User: The target is an excisionase-family DNA binding domain-containing protein from Parafrankia.

Target sequence: MPALASSAVASTSGGHTEPLLTLDEVCSELRITRSTFYDWRLKGLAPKCITLPSRKVRVERSELEAWKAALRDAE

Starting antibody Fv, with heavy (HC) and light (LC) chains each numbered sequentially: VH: QVQLQQSGPELVRPGVSVKISCKGSGYTFTYHTMHWVKQSHAESLEWIGVIAAGRDFINYNQKFKDKATMTVDISSSTAYLELARLTSEDSAIYYCARFLLLLFAFDYWGQGTLVTVSS VL: DIVMTQTPKFLLVSAGDKVTITCKASQSISDKLTWYQQKPGQSPKLLIYYASNRHTGVPDRFTGSGYGTDFTFTISTVQAEDLAVYFCQQGRSLPFTFGGGTKVEIK

Predicted structure:
Amino acid sequence: MPALASSAVASTSGGHTEPLLTLDEVCSELRITRSTFYDWRLKGLAPKCITLPSRKVRVERSELEAWKAALRDAE
Amino acid sequence: QVQLQQSGPELVRPGVSVKISCKGSGYTFTYHTMHWVKQSHAESLEWIGVIAAGRDFINYNQKFKDKATMTVDISSSTAYLELARLTSEDSAIYYCARFLLLLFAFDYWGQGTLVTVSS
Amino acid sequence: DIVMTQTPKFLLVSAGDKVTITCKASQSISDKLTWYQQKPGQSPKLLIYYASNRHTGVPDRFTGSGYGTDFTFTISTVQAEDLAVYFCQQGRSLPFTFGGGTKVEIK
Repeated sequence: MPALASSAVASTSGGHTEPLLTLDEVCSELRITRSTFYDWRLKGLAPKCITLPSRKVRVERSELEAWKAALRDAE
Repeated sequence: QVQLQQSGPELVRPGVSVKISCKGSGYTFTYHTMHWVKQSHAESLEWIGVIAAGRDFINYNQKFKDKATMTVDISSSTAYLELARLTSEDSAIYYCARFLLLLFAFDYWGQGTLVTVSS
Repeated sequence: DIVMTQTPKFLLVSAGDKVTITCKASQSISDKLTWYQQKPGQSPKLLIYYASNRHTGVPDRFTGSGYGTDFTFTISTVQAEDLAVYFCQQGRSLPFTFGGGTKVEIK
């Protein structure tokens, strides 16, 4: 379970509310390194990120899914 | 079908500004980065910058940061390049181009907008 | 900025000749090198991405190779329709930079 102390952690009470993804979770799902993710981010090519007050970076599930759809759209 | 349609040619006098448009169609505009490229002559291509409307990202080539301003209008799927205080050195063809992560390349280019600054 | 040195600047060849163009990067760009073709009066067109992969619809006569700093683009048997300026472009670092171009003419 990602750290629930993250400021944008969604409640599990609704069953369809998802927590914000950590960079490690995104990279694991995409099977890429953090180095690759940061390289993409420097060029505007990574999924949109949210920077928390703690300065930690998160990605919304909807943004990751939109980003994936962009890859499929280019086929 | 992906298309990038640019605004028509501009013939202007030195010292004025111009604003070029690039309308993307056939794809989701916010999913991809848009770039601008200057072609001063047949053998000179220069990257101006990148704007990613859906990701709140913009980066300029330092050479152009005082000359060029890039914006987007998401509702019309249109990117803009504004060139300030034009001189004869700004006469060129300006292209918008979509950068595709999967290919790590510009896979679609606009038809180009000729800007001529008369001296 | 990464400087891309493209040679030669100009080639005058006969149909059926082999064309070889090189690009050298001032520092390693790994495989992030792209080749474009620009026919007269047209926009650039993607030919080769990731140094060696042909884009969809690009004929087999166009090939690319290289890694790091030295890259080669080849047209095995040039055809009249290949009259164009060819550009390499590095995608390793912003600002993206282009080679100076190679104008290929067919006699």

All structures and effects here come from a prediction model, and real binding may differ.

Would LC L94->S strengthen the binder's grip on the target?

Model: No, the predicted grip is far weaker. LC L94, in CDR-L3, packs against target K43, and with serine the model finds no reliable pose. Serine is probably too short to cover the lysine's hydrocarbon stem. The starting design remains the template.

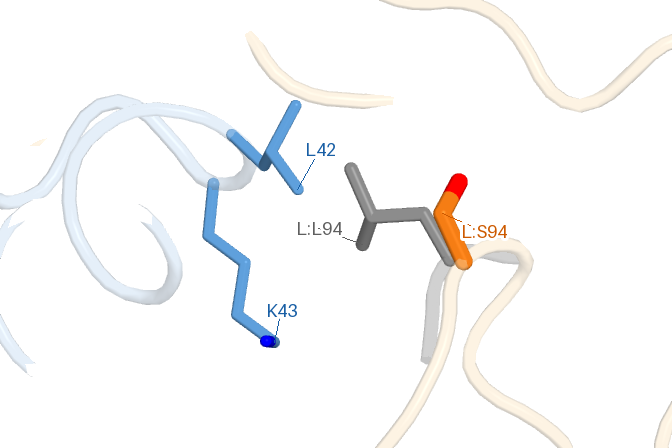
LC L94->S overlaid on the template's pose near target L42 and K43, with the old side chain gray, the new one orange and target residues blue. The close-ups each come from a single predicted structure, whose polar contacts are dashed; only those that persist from model to model count as bonds in the text.

User: Is HC Y31->F + R55->H bad news for binding?

Model: Yes, predicted binding suffers badly. HC Y31, in CDR-H1, rests on target A66, A69 and A70. HC R55, in CDR-H2, hydrogen-bonds to the backbone of target G44 and A46 and leans on K48. The variant has no dependable pose, and either the missing hydroxyl or histidine's shorter reach could be responsible.

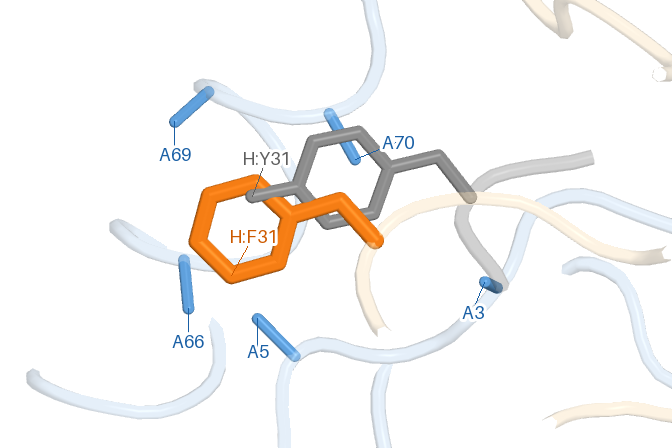
HC Y31->F, with target residues including A66, A69 and A70.

User: In the model, does HC Y31->N tighten or loosen the complex?

Model: It loosens the modelled complex greatly, leaving its arrangement uncertain. Small, polar asparagine likely cannot replace the broad ring lying over the target's helical alanines.

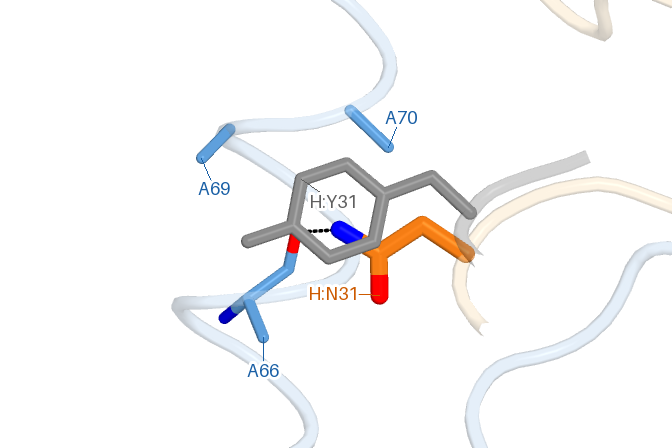
HC Y31->N beside target A66, A69 and A70.

User: Weaker or stronger: the binder with HC A52->D?

Model: Much weaker, by prediction. HC A52, in CDR-H2, only grazes target G44, and the aspartate variant cannot be placed with confidence. There may be little room for a larger, charged group beside that loop.

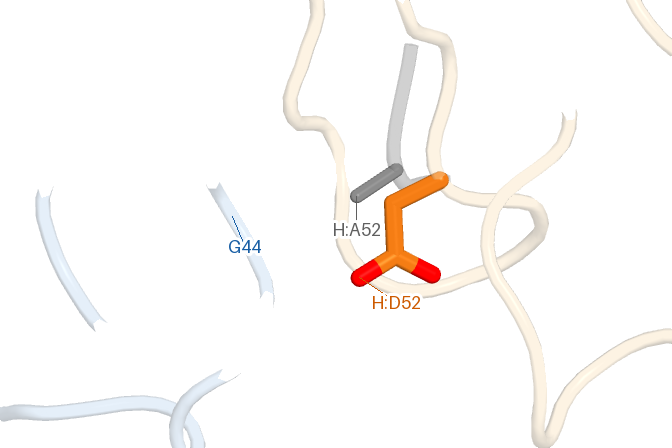
HC A52->D beside target G44.

User: Is complex formation favoured or disfavoured by HC F99->V + LC L94->D?

Model: Disfavoured in the model, with no trustworthy pose. HC F99, in CDR-H3, packs on target L45, and LC L94 on target K43. Both replacements offer less nonpolar surface, which may outweigh any attraction between aspartate and lysine, but their effects cannot be separated.

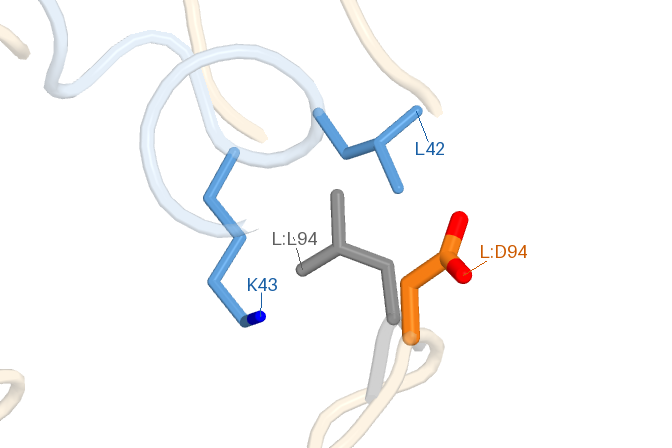
LC L94->D overlaid on the template's pose near target L42 and K43.

User: Would HC Y31->F alone strengthen the grip?

Model: No, it weakens the predicted grip, though less than when paired with HC R55->H. The ring that covers the target's alanines is retained, yet the pose becomes uncertain, suggesting that the hydroxyl matters too.

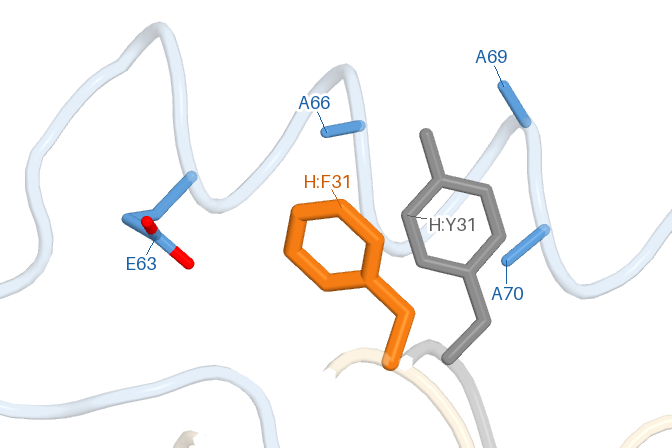
HC Y31->F near target E63, A66, A69 and A70.

User: Is LC L94->Y bad news for binding?

Model: No, good news: predicted binding rises. Tyrosine packs on target K43 as leucine does and adds a hydrogen bond to its backbone. The position seems to reward a side chain large enough to do both. This variant becomes the template.

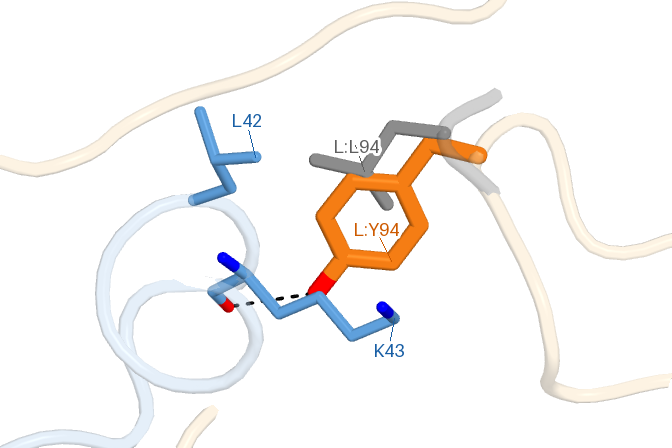
LC L94->Y beside target L42 and K43.

User: Does LC R92->E tighten or loosen the modelled complex?

Model: It tightens the modelled complex. The CDR-L3 arginine forms a salt bridge with target D39 but sits close to the similarly charged K43. Glutamate gives up the bridge and keeps the backbone hydrogen bond to K43, so relief of repulsion is a plausible explanation. Elsewhere, HC Y27, H32 and R98 gain contacts with target D73. The template now carries LC R92->E + L94->Y.

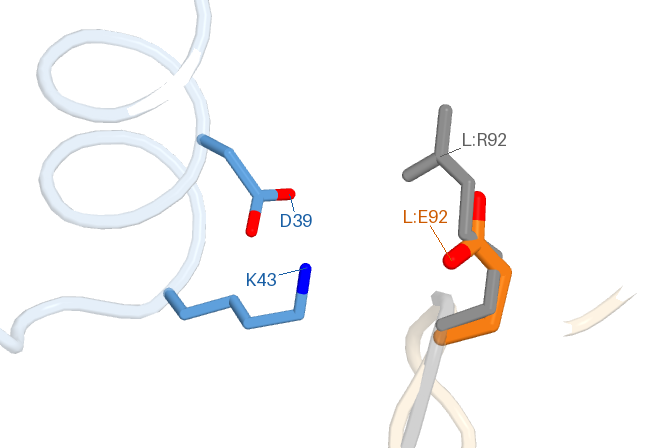
LC R92->E with target D39 and K43.

User: Weaker or stronger with HC G54->S + F57->Y?

Model: Weaker, the model predicts. In CDR-H2, HC position 54 just brushes target K48 either way. HC Y57 preserves phenylalanine's packing on target L42, K43 and G44 and adds a hydrogen bond to the L42 backbone. HC R55 and D56 also gain polar contacts.

However, HC Y31 loses the hydrogen bond it makes to target E63 in the current template, and HC R98 loses its bond to target D73. These distant losses may outweigh the local gains.

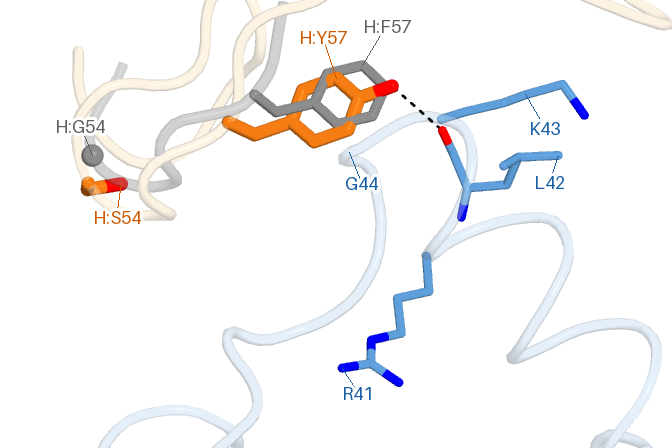
HC G54->S + F57->Y, with target R41, L42, K43 and G44.

User: Is complex formation favoured or disfavoured by HC R98->N?

Model: Neither; predicted formation is about the same. HC R98, in CDR-H3, hydrogen-bonds to the backbone of target D73, whereas asparagine makes no consistent contact. That bond appears dispensable. The template keeps arginine.

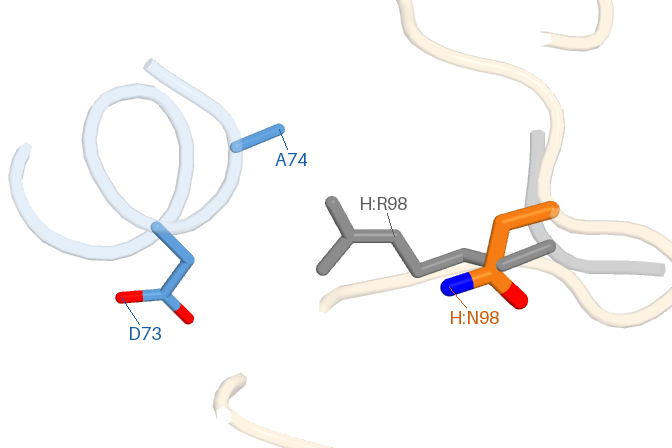
HC R98->N near target D73 and A74.

User: Would LC S93->W strengthen the grip?

Model: No, the expected grip weakens. Both side chains at this CDR-L3 position hardly meet target K43, so the bulk adds no local packing. HC L102 gains target A74 while HC L101 loses target L71, but these shifts do not clearly explain the decline.

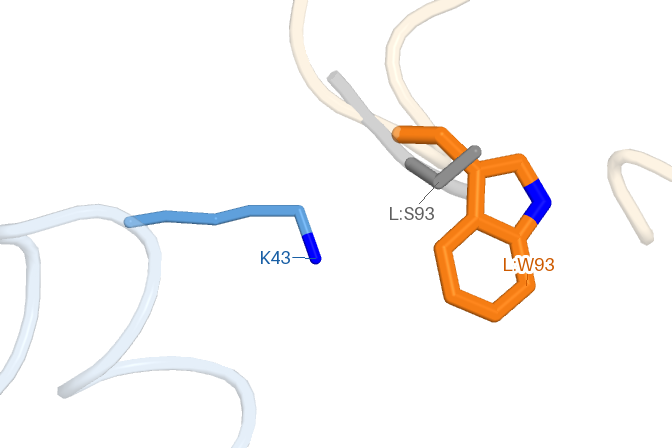
LC S93->W near target K43.

User: Is LC F96->P bad news for binding?

Model: Yes, modelled binding drops sharply, and no convincing pose emerges. LC F96 only skims target K43 in this template, so lost contact explains little. Proline may distort CDR-L3, or the ring may support neighbouring loops.

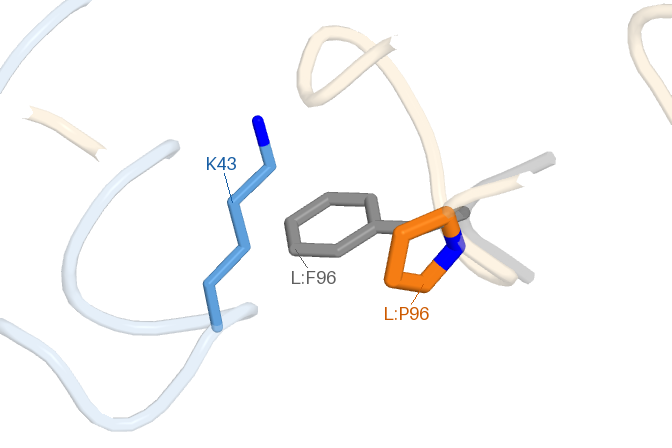
LC F96->P near target K43.

User: Does HC F57->T + F104->L tighten or loosen the modelled complex?

Model: It loosens the modelled complex. HC T57 reaches target G44 but no longer L42 or K43, and HC L104, in CDR-H3, loses phenylalanine's packing on target K43 and L45. CDR-H1 also sheds contacts with target E63 and D73, while HC N59, L102 and L103 gain some. The rings probably cover this patch better, though neither mutation is isolated.

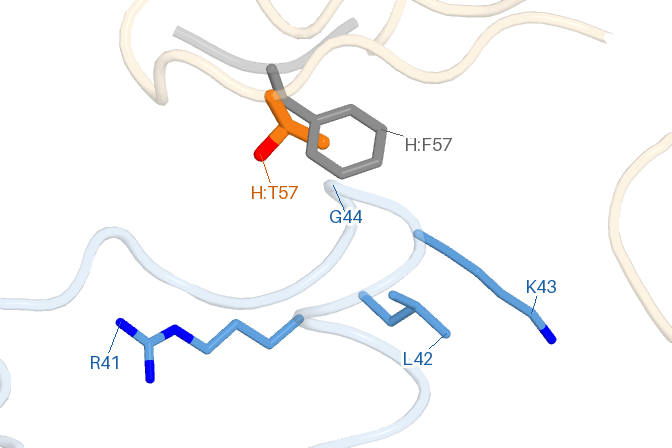
HC F57->T with target R41, L42, K43 and G44.

User: Weaker or stronger with LC S93->R?

Model: Neither; predicted binding hardly moves, and the template stays. Arginine, like serine, is only marginally in contact with target K43. HC L101 again loses target L71, so that loss alone is unlikely to explain the tryptophan result.

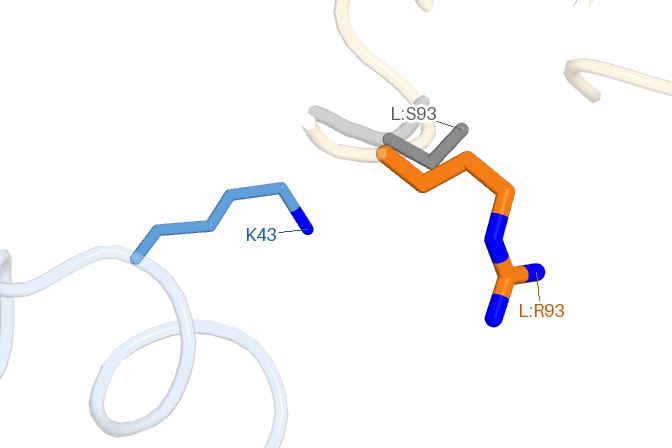
LC S93->R near target K43.

User: Is complex formation favoured or disfavoured by HC T28->S + L100->I?

Model: Favoured, according to the model. HC S28, in CDR-H1, keeps threonine's backbone and side-chain hydrogen bonds to target D73. HC I100, in CDR-H3, packs on target D73 as well as the A74 that leucine covers. HC L102 also gains target A74, while HC L101 loses target L71. A closer fit at this helix end may help, but the credit belongs to the pair. Both mutations join the template.

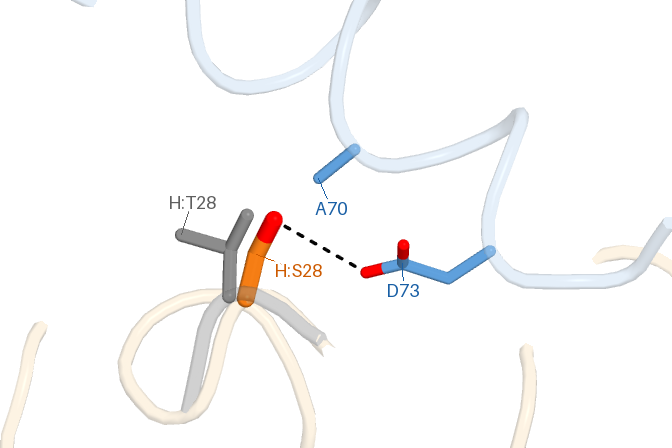
HC T28->S with target A70 and D73.

User: Would HC Y31->V + H32->R strengthen the grip?

Model: No, the predicted grip is far weaker. HC V31 still packs on target W67 and A70 but loses A66 and the hydrogen bond to E63. HC R32 keeps histidine's contacts with target A70 but loses those with D73, despite its complementary charge. HC Y27 and S28 also lose D73 contacts, and HC T33 loses target L45, although HC R55 gains some. CDR-H1 seems to need precise shape and hydrogen bonding along this helix.

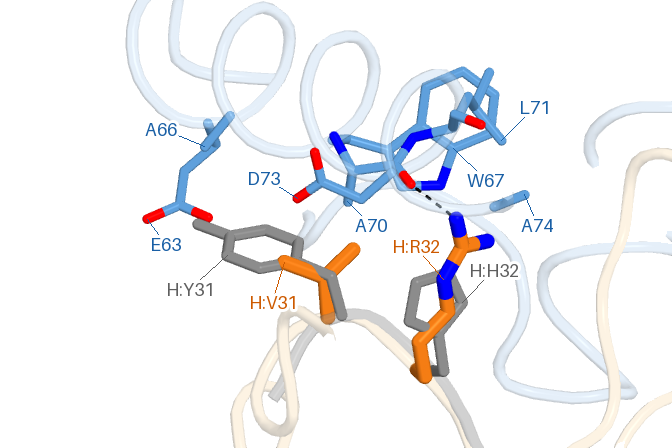
HC Y31->V + H32->R with target residues including E63, W67, A70 and D73.

User: Which design comes out best, and what does this target want?

Model: The best carries HC T28->S + L100->I and LC R92->E + L94->Y. It is predicted to bind far better than the start, with a confidently modelled interface.

Its sequence: VH: QVQLQQSGPELVRPGVSVKISCKGSGYSFTYHTMHWVKQSHAESLEWIGVIAAGRDFINYNQKFKDKATMTVDISSSTAYLELARLTSEDSAIYYCARFILLLFAFDYWGQGTLVTVSS VL: DIVMTQTPKFLLVSAGDKVTITCKASQSISDKLTWYQQKPGQSPKLLIYYASNRHTGVPDRFTGSGYGTDFTFTISTVQAEDLAVYFCQQGESYPFTFGGGTKVEIK

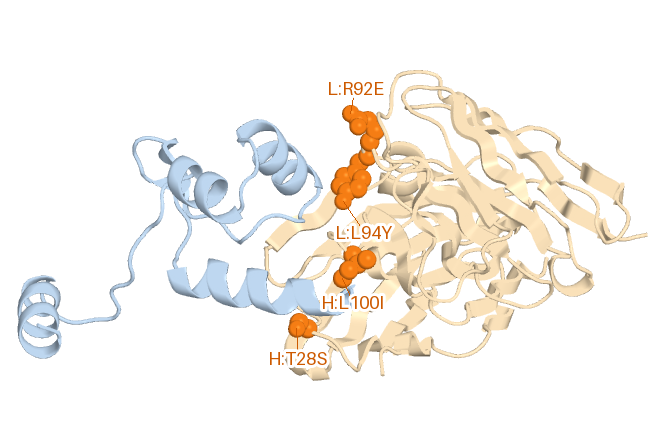
The final complex, with the target pale blue, the binder pale orange and side chains that differ from the start as orange spheres.

Around target L42 to L45, the predictions favour aromatic cover from HC F57, F99 and F104, though these are only changed in pairs of mutations. Beside target K43, they prefer tyrosine at LC 94, for packing plus a hydrogen bond, and glutamate over arginine at LC 92.

Along the target's E63 to A74 stretch, they favour tyrosine at HC 31, with its ring on the helix and its hydroxyl reaching E63. HC S28 and H32 supply hydrogen bonds to target D73, while aliphatic HC I100, L101 and L102 cover target W40, L45, W67, L71 and A74.

HC 98 tolerates asparagine and LC 93 tolerates arginine. The predictions argue against replacing HC Y31, shrinking LC 94, or introducing aspartate at HC 52, tryptophan at LC 93 or proline at LC 96.